The target is Ciliogenesis and planar polarity effector 2, from Deuterostomia: MSAPVTSLVSPGALISPEWYKTPEGREYLAGILRRNRRRIFGLLERPSLSPQQDPEMVSYKIYLAGKSGVGKTATVAKLAGIEVPPTHQETPGIQTTVLYWPAKLVQREKVIMFKLHFWDAGEQALKKFDHILPACKDKVDAVLFLFSFTDRSSFEDLPHLMSRVVESSESILRLVVGTKYDQTLHNEVPTRDIREFEHRWKVPVLMIRNVDGPRTPDGKALDGRAGIMEVAQFLNSICEHLWRHDQIAAGIYRPPDYTGEPKISFI

The starting design is a 78-residue minibinder: EERDFDFFFTFYFKNGFSASDLQEFIKFLPKHVDSFYFYPDVDDNGHFFFYFHVHPRGDPEDEKKFIEKILKFLKRLQ

The two are predicted to dock like this:
Amino acid sequence: MSAPVTSLVSPGALISPEWYKTPEGREYLAGILRRNRRRIFGLLERPSLSPQQDPEMVSYKIYLAGKSGVGKTATVAKLAGIEVPPTHQETPGIQTTVLYWPAKLVQREKVIMFKLHFWDAGEQALKKFDHILPACKDKVDAVLFLFSFTDRSSFEDLPHLMSRVVESSESILRLVVGTKYDQTLHNEVPTRDIREFEHRWKVPVLMIRNVDGPRTPDGKALDGRAGIMEVAQFLNSICEHLWRHDQIAAGIYRPPDYTGEPKISFI
Amino acid sequence: EERDFDFFFTFYFKNGFSASDLQEFIKFLPKHVDSFYFYPDVDDNGHFFFYFHVHPRGDPEDEKKFIEKILKFLKRLQ
Repeated sequence: MSAPVTSLVSPGALISPEWYKTPEGREYLAGILRRNRRRIFGLLERPSLSPQQDPEMVSYKIYLAGKSGVGKTATVAKLAGIEVPPTHQETPGIQTTVLYWPAKLVQREKVIMFKLHFWDAGEQALKKFDHILPACKDKVDAVLFLFSFTDRSSFEDLPHLMSRVVESSESILRLVVGTKYDQTLHNEVPTRDIREFEHRWKVPVLMIRNVDGPRTPDGKALDGRAGIMEVAQFLNSICEHLWRHDQIAAGIYRPPDYTGEPKISFI
Repeated sequence: EERDFDFFFTFYFKNGFSASDLQEFIKFLPKHVDSFYFYPDVDDNGHFFFYFHVHPRGDPEDEKKFIEKILKFLKRLQ
């Protein structure tokens, strides 16, 4: 389904949608892949950038919400370029993963290195230890509410899940992510229902195929470059929503800035 | 140095581990590491313990300081 229809922000309004394919974008991604000790995925920690690359770094904390089995851990593994576990095993506590994603701002011609901290907590651990959820939400910038296209009830439970995790008074970016998206006959959530949900709840719905990415020709490892291409648009969308939300919060309700007269903050 | 080095810790608390201590530790970890696993549980005797596994940022000078910071923080909570 098209991201432009599902978003409060038009795709490419803030972040260039194809910059990662340009020579400049490819050089940033090559630097990430070159120094990655895991070799498998260049989106992981500690990018190796050349001296002439000097991107601004911004960090965002992202919490994944969803019942056991919807694909929270698999989604993070897909984004990180780690092999997706072949069978679901519930996370026994909290797992965090950091990803780096370079993106170029449309208006400023400036590269931003997004440092995305994904937090995944197991459903049983959340029930057993009441105070894990508040700690996971502490200073969180966005919550990803996951449902599975192969499990209709996970989609229908989204409004309840959203009300439990984010209070209406909180200024936290909410995004919905449909997992296990593929072109099989197992899809239980038609496109019309997605469009209706987005309209009613004013929350973007993104989609991800949270299965292993392409492998090297010998089949022994995940191909980091090909894997990046499979997740690039998803990461661009996440980063665009984060950046827009952050810009609105900073520009719309700031008191007069300390450089003197208030600036007009309409964007 | 670009060493990928994992640290594994298990801590047991005979006198309990308050909800605020739990939250405080979970908020402390991301200030010093990029990725971690934190698996809390209660043993058969009712004693709280947790296992955690961290991926340090790979700065060799900071690895020793990182371990010292973790231990100091946990000693304060005991």

The binder's second strand pairs with the target strand carrying Ile94 and Thr96, while its first helix lies across target Trp119, His131 and Ala135. Salt bridges dot the rim. Every structure and outcome here is a model's prediction, unverified by experiment. Substitutions are always in the binder, and each round builds on the current lead, the best design so far.

Arg3 grazes target Arg37 from a loop, and Tyr37, on the pairing strand, rests against target Gln95. Would Arg3→Ala/Tyr37→Thr be expected to raise or lower binding? Neither, most likely, and the starting design remains the lead. Ala3 has no steady contact, while Thr37 still meets Gln95, suggesting that this contact needs no aromatic ring.

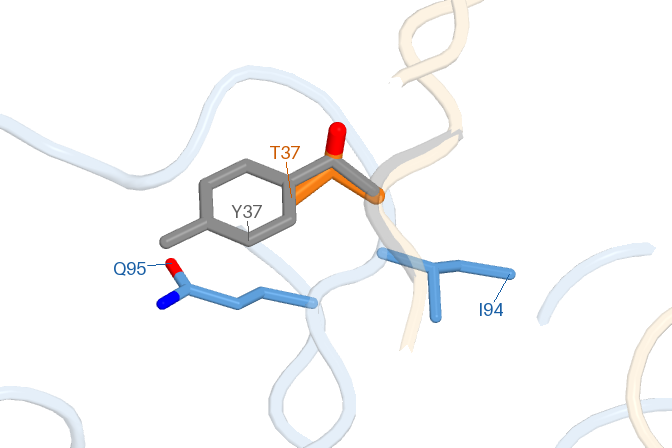
Tyr37→Thr beside target Ile94 and Gln95, with the old side chain gray, the new one orange and target residues blue. In every panel, a dashed line is a polar contact in that particular model; the text goes by what most predictions agree on, which may be fewer bonds.

Glu2 brushes target Arg37, while Tyr39 lies against target Pro92 and Gly93 and hydrogen-bonds to Gln95. Does Glu2→Pro/Tyr39→Glu improve recognition? No, predicted recognition is about the same, so the lead stands. Pro2 skims target Arg35, and Glu39 keeps only Pro92. Binder Tyr37 now reaches that proline too, perhaps making up the loss.

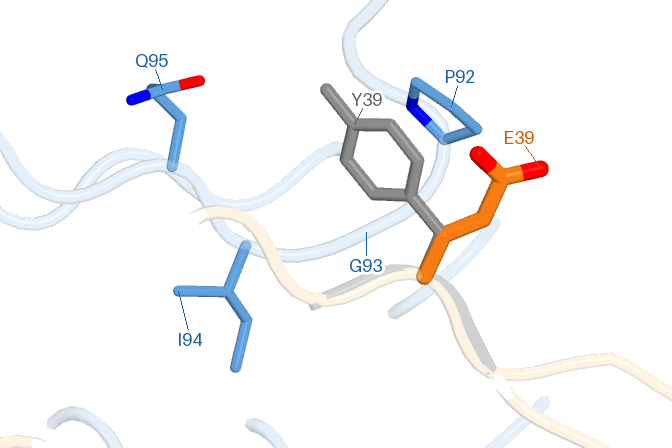
Tyr39→Glu with target Pro92, Gly93, Ile94 and Gln95.

Asp34 touches target Val98 and forms a salt bridge with Lys115. Phe36 hydrogen-bonds through its backbone to target Thr96 and nestles against Ile94 and Trp119, and Pro40 meets target Phe129. Would Asp34→Asn/Phe36→Thr/Pro40→Val be worth keeping? No, predicted binding falls steeply, with no reliable placement on the target. Losing a charge pair and a well-packed ring could both hurt, though the three effects cannot be separated.

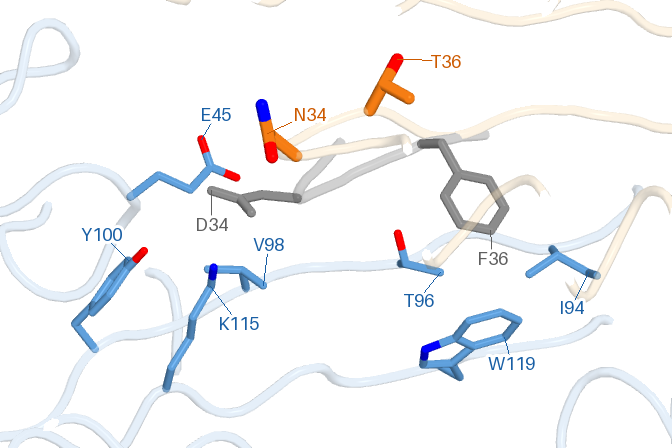
Asp34→Asn/Phe36→Thr, overlaid on the earlier pose, with target Ile94, Thr96, Val98, Lys115 and Trp119.

Helix residue Leu22 lightly touches target Phe129 and Ile132, and Pro40 sits on Phe129. Loop residue Arg57 makes a backbone hydrogen bond with target Arg46 but lies near the like-charged Lys115. Should Leu22→Met/Pro40→Lys/Arg57→Asn raise or lower binding? Lower it sharply, most likely, and the model cannot settle on a pose. A charged lysine may suit the greasy Phe129 patch poorly, although it is not tested alone.

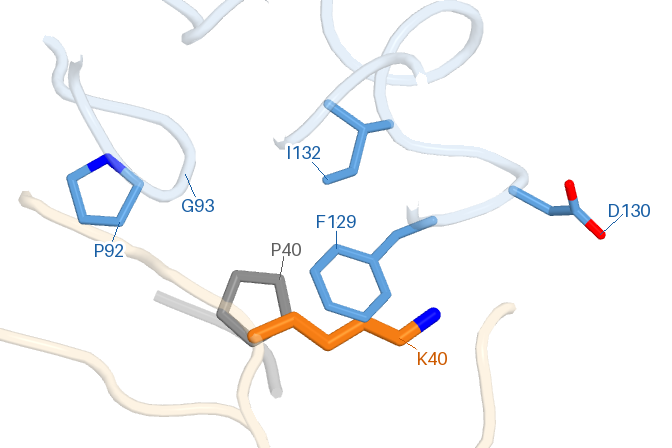
Pro40→Lys near target Pro92, Gly93, Phe129, Asp130 and Ile132.

Gln23 leans from the helix onto target His131 and Ala135, and Phe38 pairs its backbone with target Ile94. Does Gln23→Thr/Phe38→Val improve recognition? No, predicted recognition worsens. Val38 keeps the pairing and packs against Ile94, but Thr23 only grazes Ala135. Binder Phe36 also loses Ile94, and Tyr39 loses target Gly93. The smaller side chains may leave the interface underfilled.

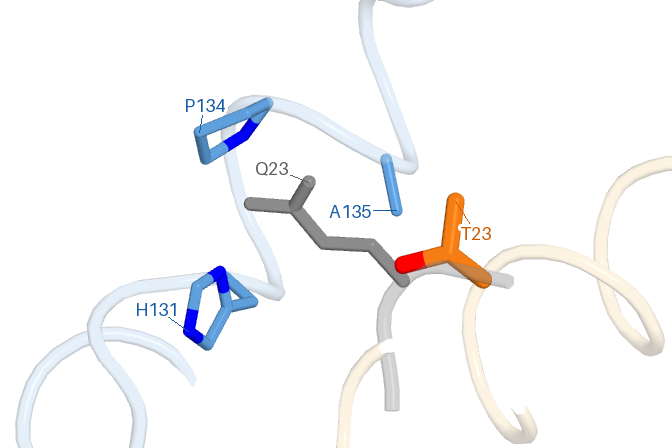
Gln23→Thr with target His131, Pro134 and Ala135.

Asp4 forms a salt bridge with target Arg37, Ile26 sits among target Ile94, Trp119 and Ala135, and Tyr37 touches target Gln95. Would Asp4→Pro/Ile26→Lys/Tyr37→Phe be worth adopting? No, predicted binding drops a long way, leaving no trustworthy pose. Lys26 is the natural suspect, since it would push a charge into a hydrophobic patch.

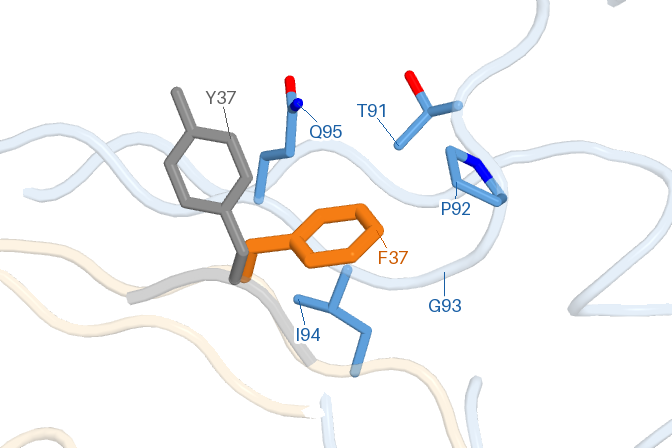
Tyr37→Phe, overlaid on the earlier pose, beside target residues Thr91 through Gln95.

Phe36 covers target Ile94, Thr96 and Trp119, while Asp41, further along the strand, pairs with target Lys128. Is Phe36→Ser/Asp41→Trp expected to raise or lower binding? Lower it greatly, in all likelihood, with no convincing docked arrangement. Serine cannot fill the ring's space and tryptophan cannot form the salt bridge, so either could be responsible.

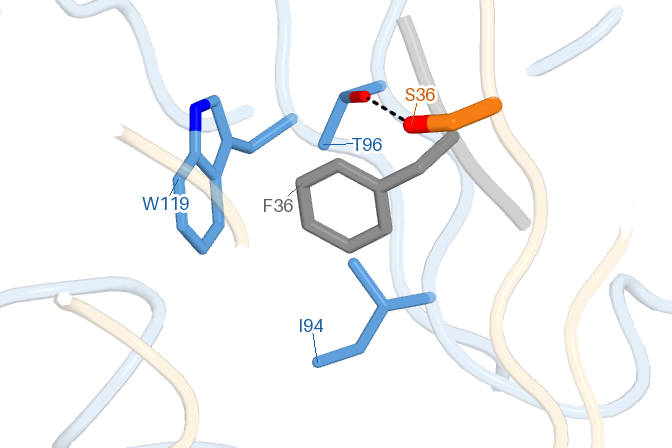
Phe36→Ser with target Ile94, Thr96 and Trp119.

Ile26 occupies the hydrophobic patch by target Trp119, and Tyr39 spans target Pro92, Gly93 and Gln95. Does Ile26→Ala/Tyr39→Thr improve recognition? No, predicted recognition is far worse and the pose becomes uncertain. Since position 39 tolerated glutamate earlier, the likelier cause is the bulk lost at 26.

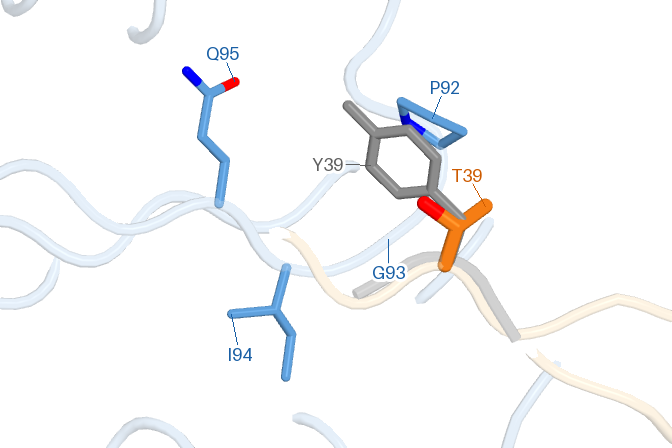
Ile26's partner substitution, Tyr39→Thr, with target Pro92, Gly93, Ile94 and Gln95.

Asp4 pairs with target Arg37, Phe38 bonds to the backbone of target Ile94, and Arg57 meets target Arg46 close to Lys115. Would Asp4→Trp/Phe38→Tyr/Arg57→Tyr be worth keeping? Yes, predicted binding improves, and this becomes the current lead. The pose shifts: Tyr38 keeps its backbone pairing, packs against Ile94 and target His131, and hydrogen-bonds to the histidine. Tyr57 rests on Arg46, Trp4 has no steady partner, and binder Ile26 loses Ile94. The new hydrogen bond and relief of charge repulsion at 57 are both plausible contributors.

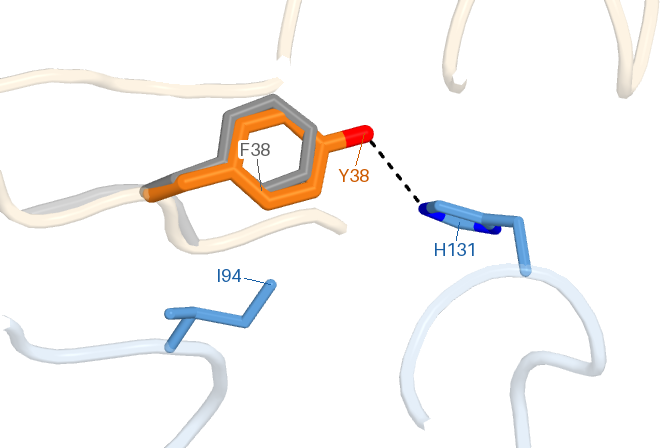
Phe38→Tyr with target Ile94 and His131.

Tyr38 now links target Ile94 and His131, and Asp41 still pairs with target Lys128. Should Tyr38→Phe/Asp41→Arg raise or lower binding? Lower it steeply, most likely, with no dependable pose. Phenylalanine lacks the hydroxyl for His131, but the starting design docked with it, so placing arginine opposite a lysine may be the larger problem.

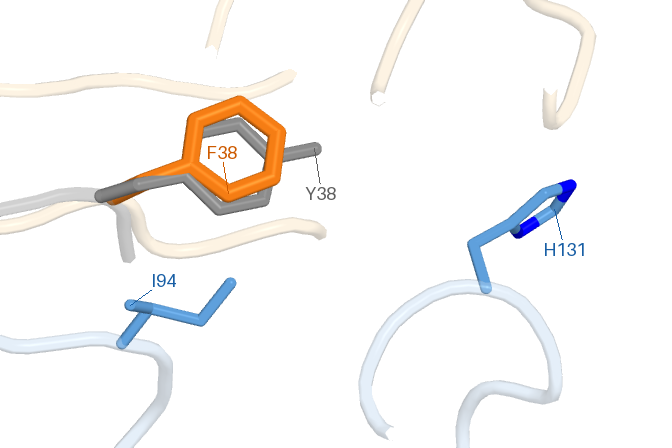
Tyr38→Phe with target Ile94 and His131.

Arg3 has no steady contact in the lead, Leu22 lies against target His131, and Tyr37 against target Gln95. Does Arg3→Glu/Leu22→Thr/Tyr37→Leu improve recognition? No, it is predicted to stay about level, and the lead is unchanged. Glu3 just reaches target Arg37, while Thr22 and Leu37 keep their predecessors' partners. These positions seem to allow some variety.

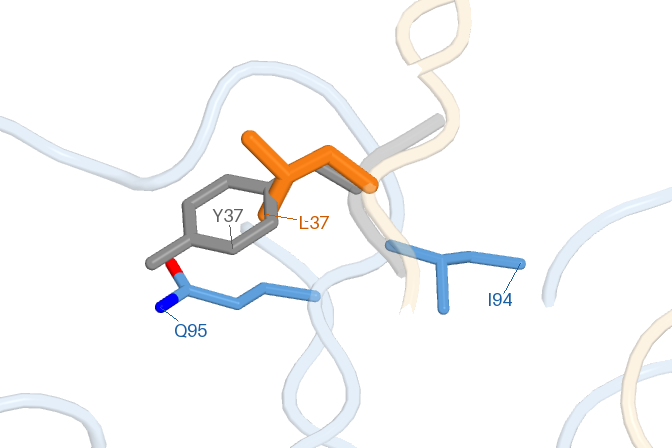
Tyr37→Leu beside target Ile94 and Gln95.

At the chain's tip, Glu1 has no lasting contact and Glu2 grazes target Arg38. Would Glu1→Asp/Glu2→Arg be worth adopting? Not especially; predicted binding barely moves, so neither is kept. The new residues find no steady partners, which may explain why even a charge reversal matters so little.

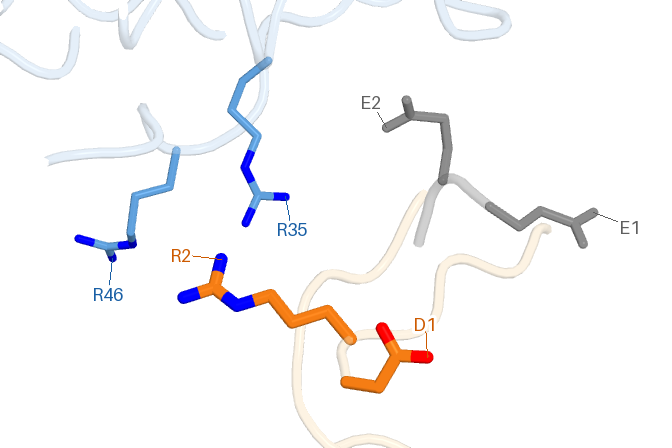
Glu1→Asp/Glu2→Arg near target Arg35 and Arg46, with the old binder overlaid on the new pose.

Pro30, in the first helix, now only brushes target Trp119, and Tyr37 rests on target Gln95. Would Pro30→Ala/Tyr37→Leu be expected to raise or lower binding? Raise it, most likely, and the pair enters the lead. Ala30 packs against Trp119 and Leu37 holds Gln95. Binder Ile26 regains target Ile94, and Gln23 settles against target His131 and Pro134. Leu37 appeared earlier in a neutral round, which hints that alanine, friendlier to a helix than proline, helps seat this segment.

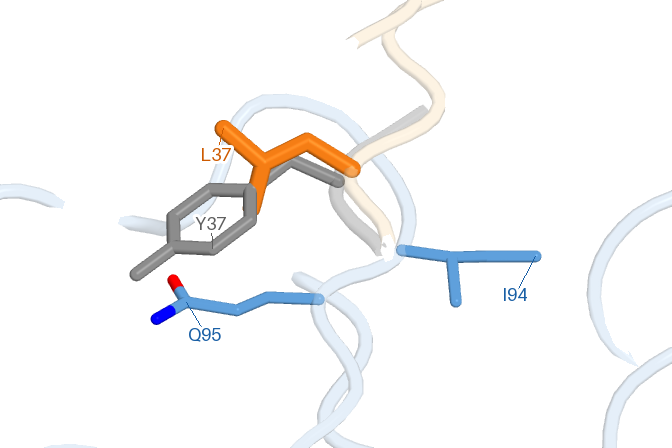
Tyr37→Leu in this variant, with target Ile94 and Gln95.

Ser35 skims target Thr96, Thr97 and Val98, Phe36 nestles against target Ile94, Thr96 and Trp119, and Val42 touches target Phe129. Does Ser35→Ala/Phe36→Tyr/Val42→Glu improve recognition? No, predicted recognition deteriorates badly, and no pose is reliable. A hydroxyl at 36 and a charge at 42 would both bring polar groups to hydrophobic surfaces, and either might be costly.

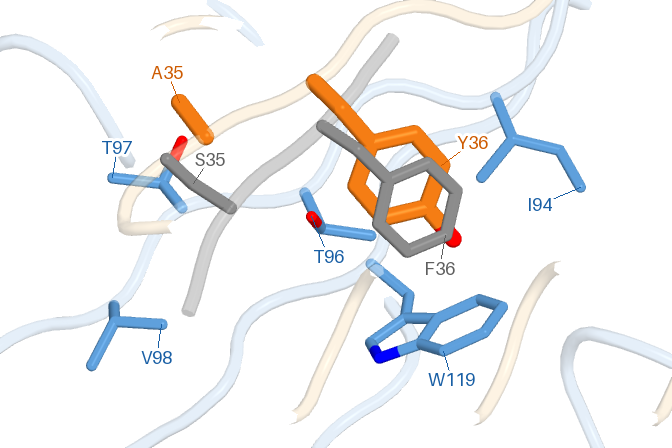
Ser35→Ala/Phe36→Tyr with target Ile94, Thr96, Thr97, Val98 and Trp119.

Loop residue Asp6 has no steady contact, Leu22 touches target His131, and Gln23 meets both His131 and Pro134. Would Asp6→Glu/Leu22→Thr/Gln23→Ile be worth keeping? Yes, predicted binding improves, giving a new lead. Glu6 stays free, Thr22 and Ile23 both pack against His131, and binder Phe17 joins them. A snugger enclosure of the histidine may explain the gain, though no single substitution can claim it.

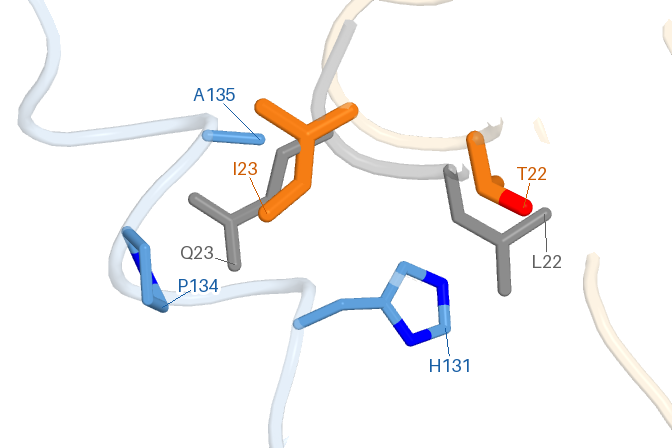
Leu22→Thr/Gln23→Ile with target His131, Pro134 and Ala135.

Lys27 forms a salt bridge with target Asp138, Tyr38 engages target Ile94 and His131, and Tyr39 covers target Pro92 and Gly93. Should Lys27→His/Tyr38→Trp/Tyr39→Ser raise or lower binding? Lower it by a wide margin, most likely. His27 trades the salt bridge for a hydrogen bond and also touches target Lys139, while Ser39 keeps only Pro92. Trp38 holds Ile94 but meets target Ile132 in place of His131. Binder Phe17 and Ile23 leave the histidine too, Ile23 moving to target Pro134, Ala135 and Asp138. Dismantling that cluster probably contributes to the decline.

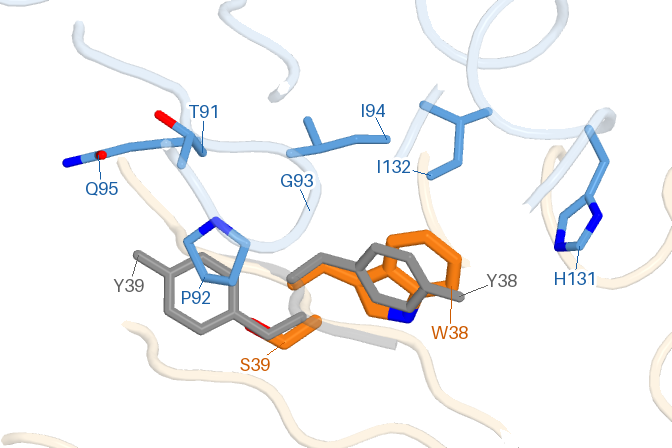
Tyr38→Trp/Tyr39→Ser with target Pro92, Gly93, Ile94, His131 and Ile132.

The best design overall carries Asp4→Trp/Asp6→Glu/Leu22→Thr/Gln23→Ile/Pro30→Ala/Tyr37→Leu/Phe38→Tyr/Arg57→Tyr. It has a confidently modelled interface and is predicted to bind far better than the start: EERWFEFFFTFYFKNGFSASDTIEFIKFLAKHVDSFLYYPDVDDNGHFFFYFHVHPYGDPEDEKKFIEKILKFLKRLQ

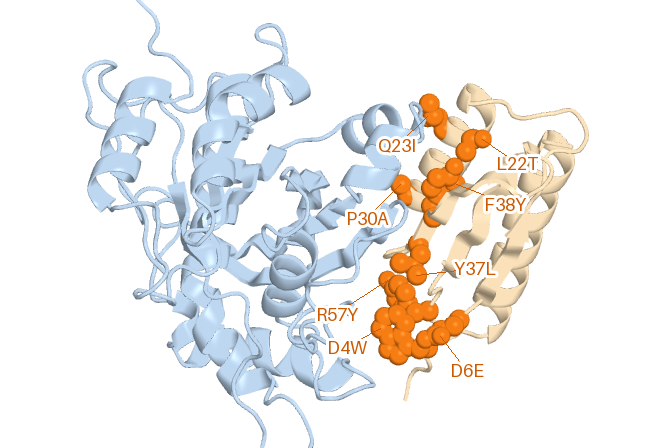
The final complex, target in pale blue and binder in pale orange, with side chains that differ from the start as orange spheres.

The predictions favor a binder that pairs its strand with target Ile94 and Thr96 through positions 38 and 36, then fills the neighboring hydrophobic patch. Phe36 and Ile26 suit the surface around target Trp119, with Ala30 alongside. Target His131 appears to want enclosing, with Tyr38 supplying a ring and a hydrogen bond, and Phe17, Thr22, Ile23 and Phe48 packed around it. Target Phe129 is best served by nonpolar neighbors such as Pro40 and Val42. At the rim, the favored designs retain Lys27, Asp34 and Asp41 opposite target Asp138, Lys115 and Lys128, respectively.

The binder's first few residues and position 37 look forgiving. Because substitutions came in groups, the warnings are inferences, but the predictions argue against shrinking or adding polarity to 26 and 36, putting charges beside target Phe129, breaking those rim salt bridges, and loosening the cluster around target His131.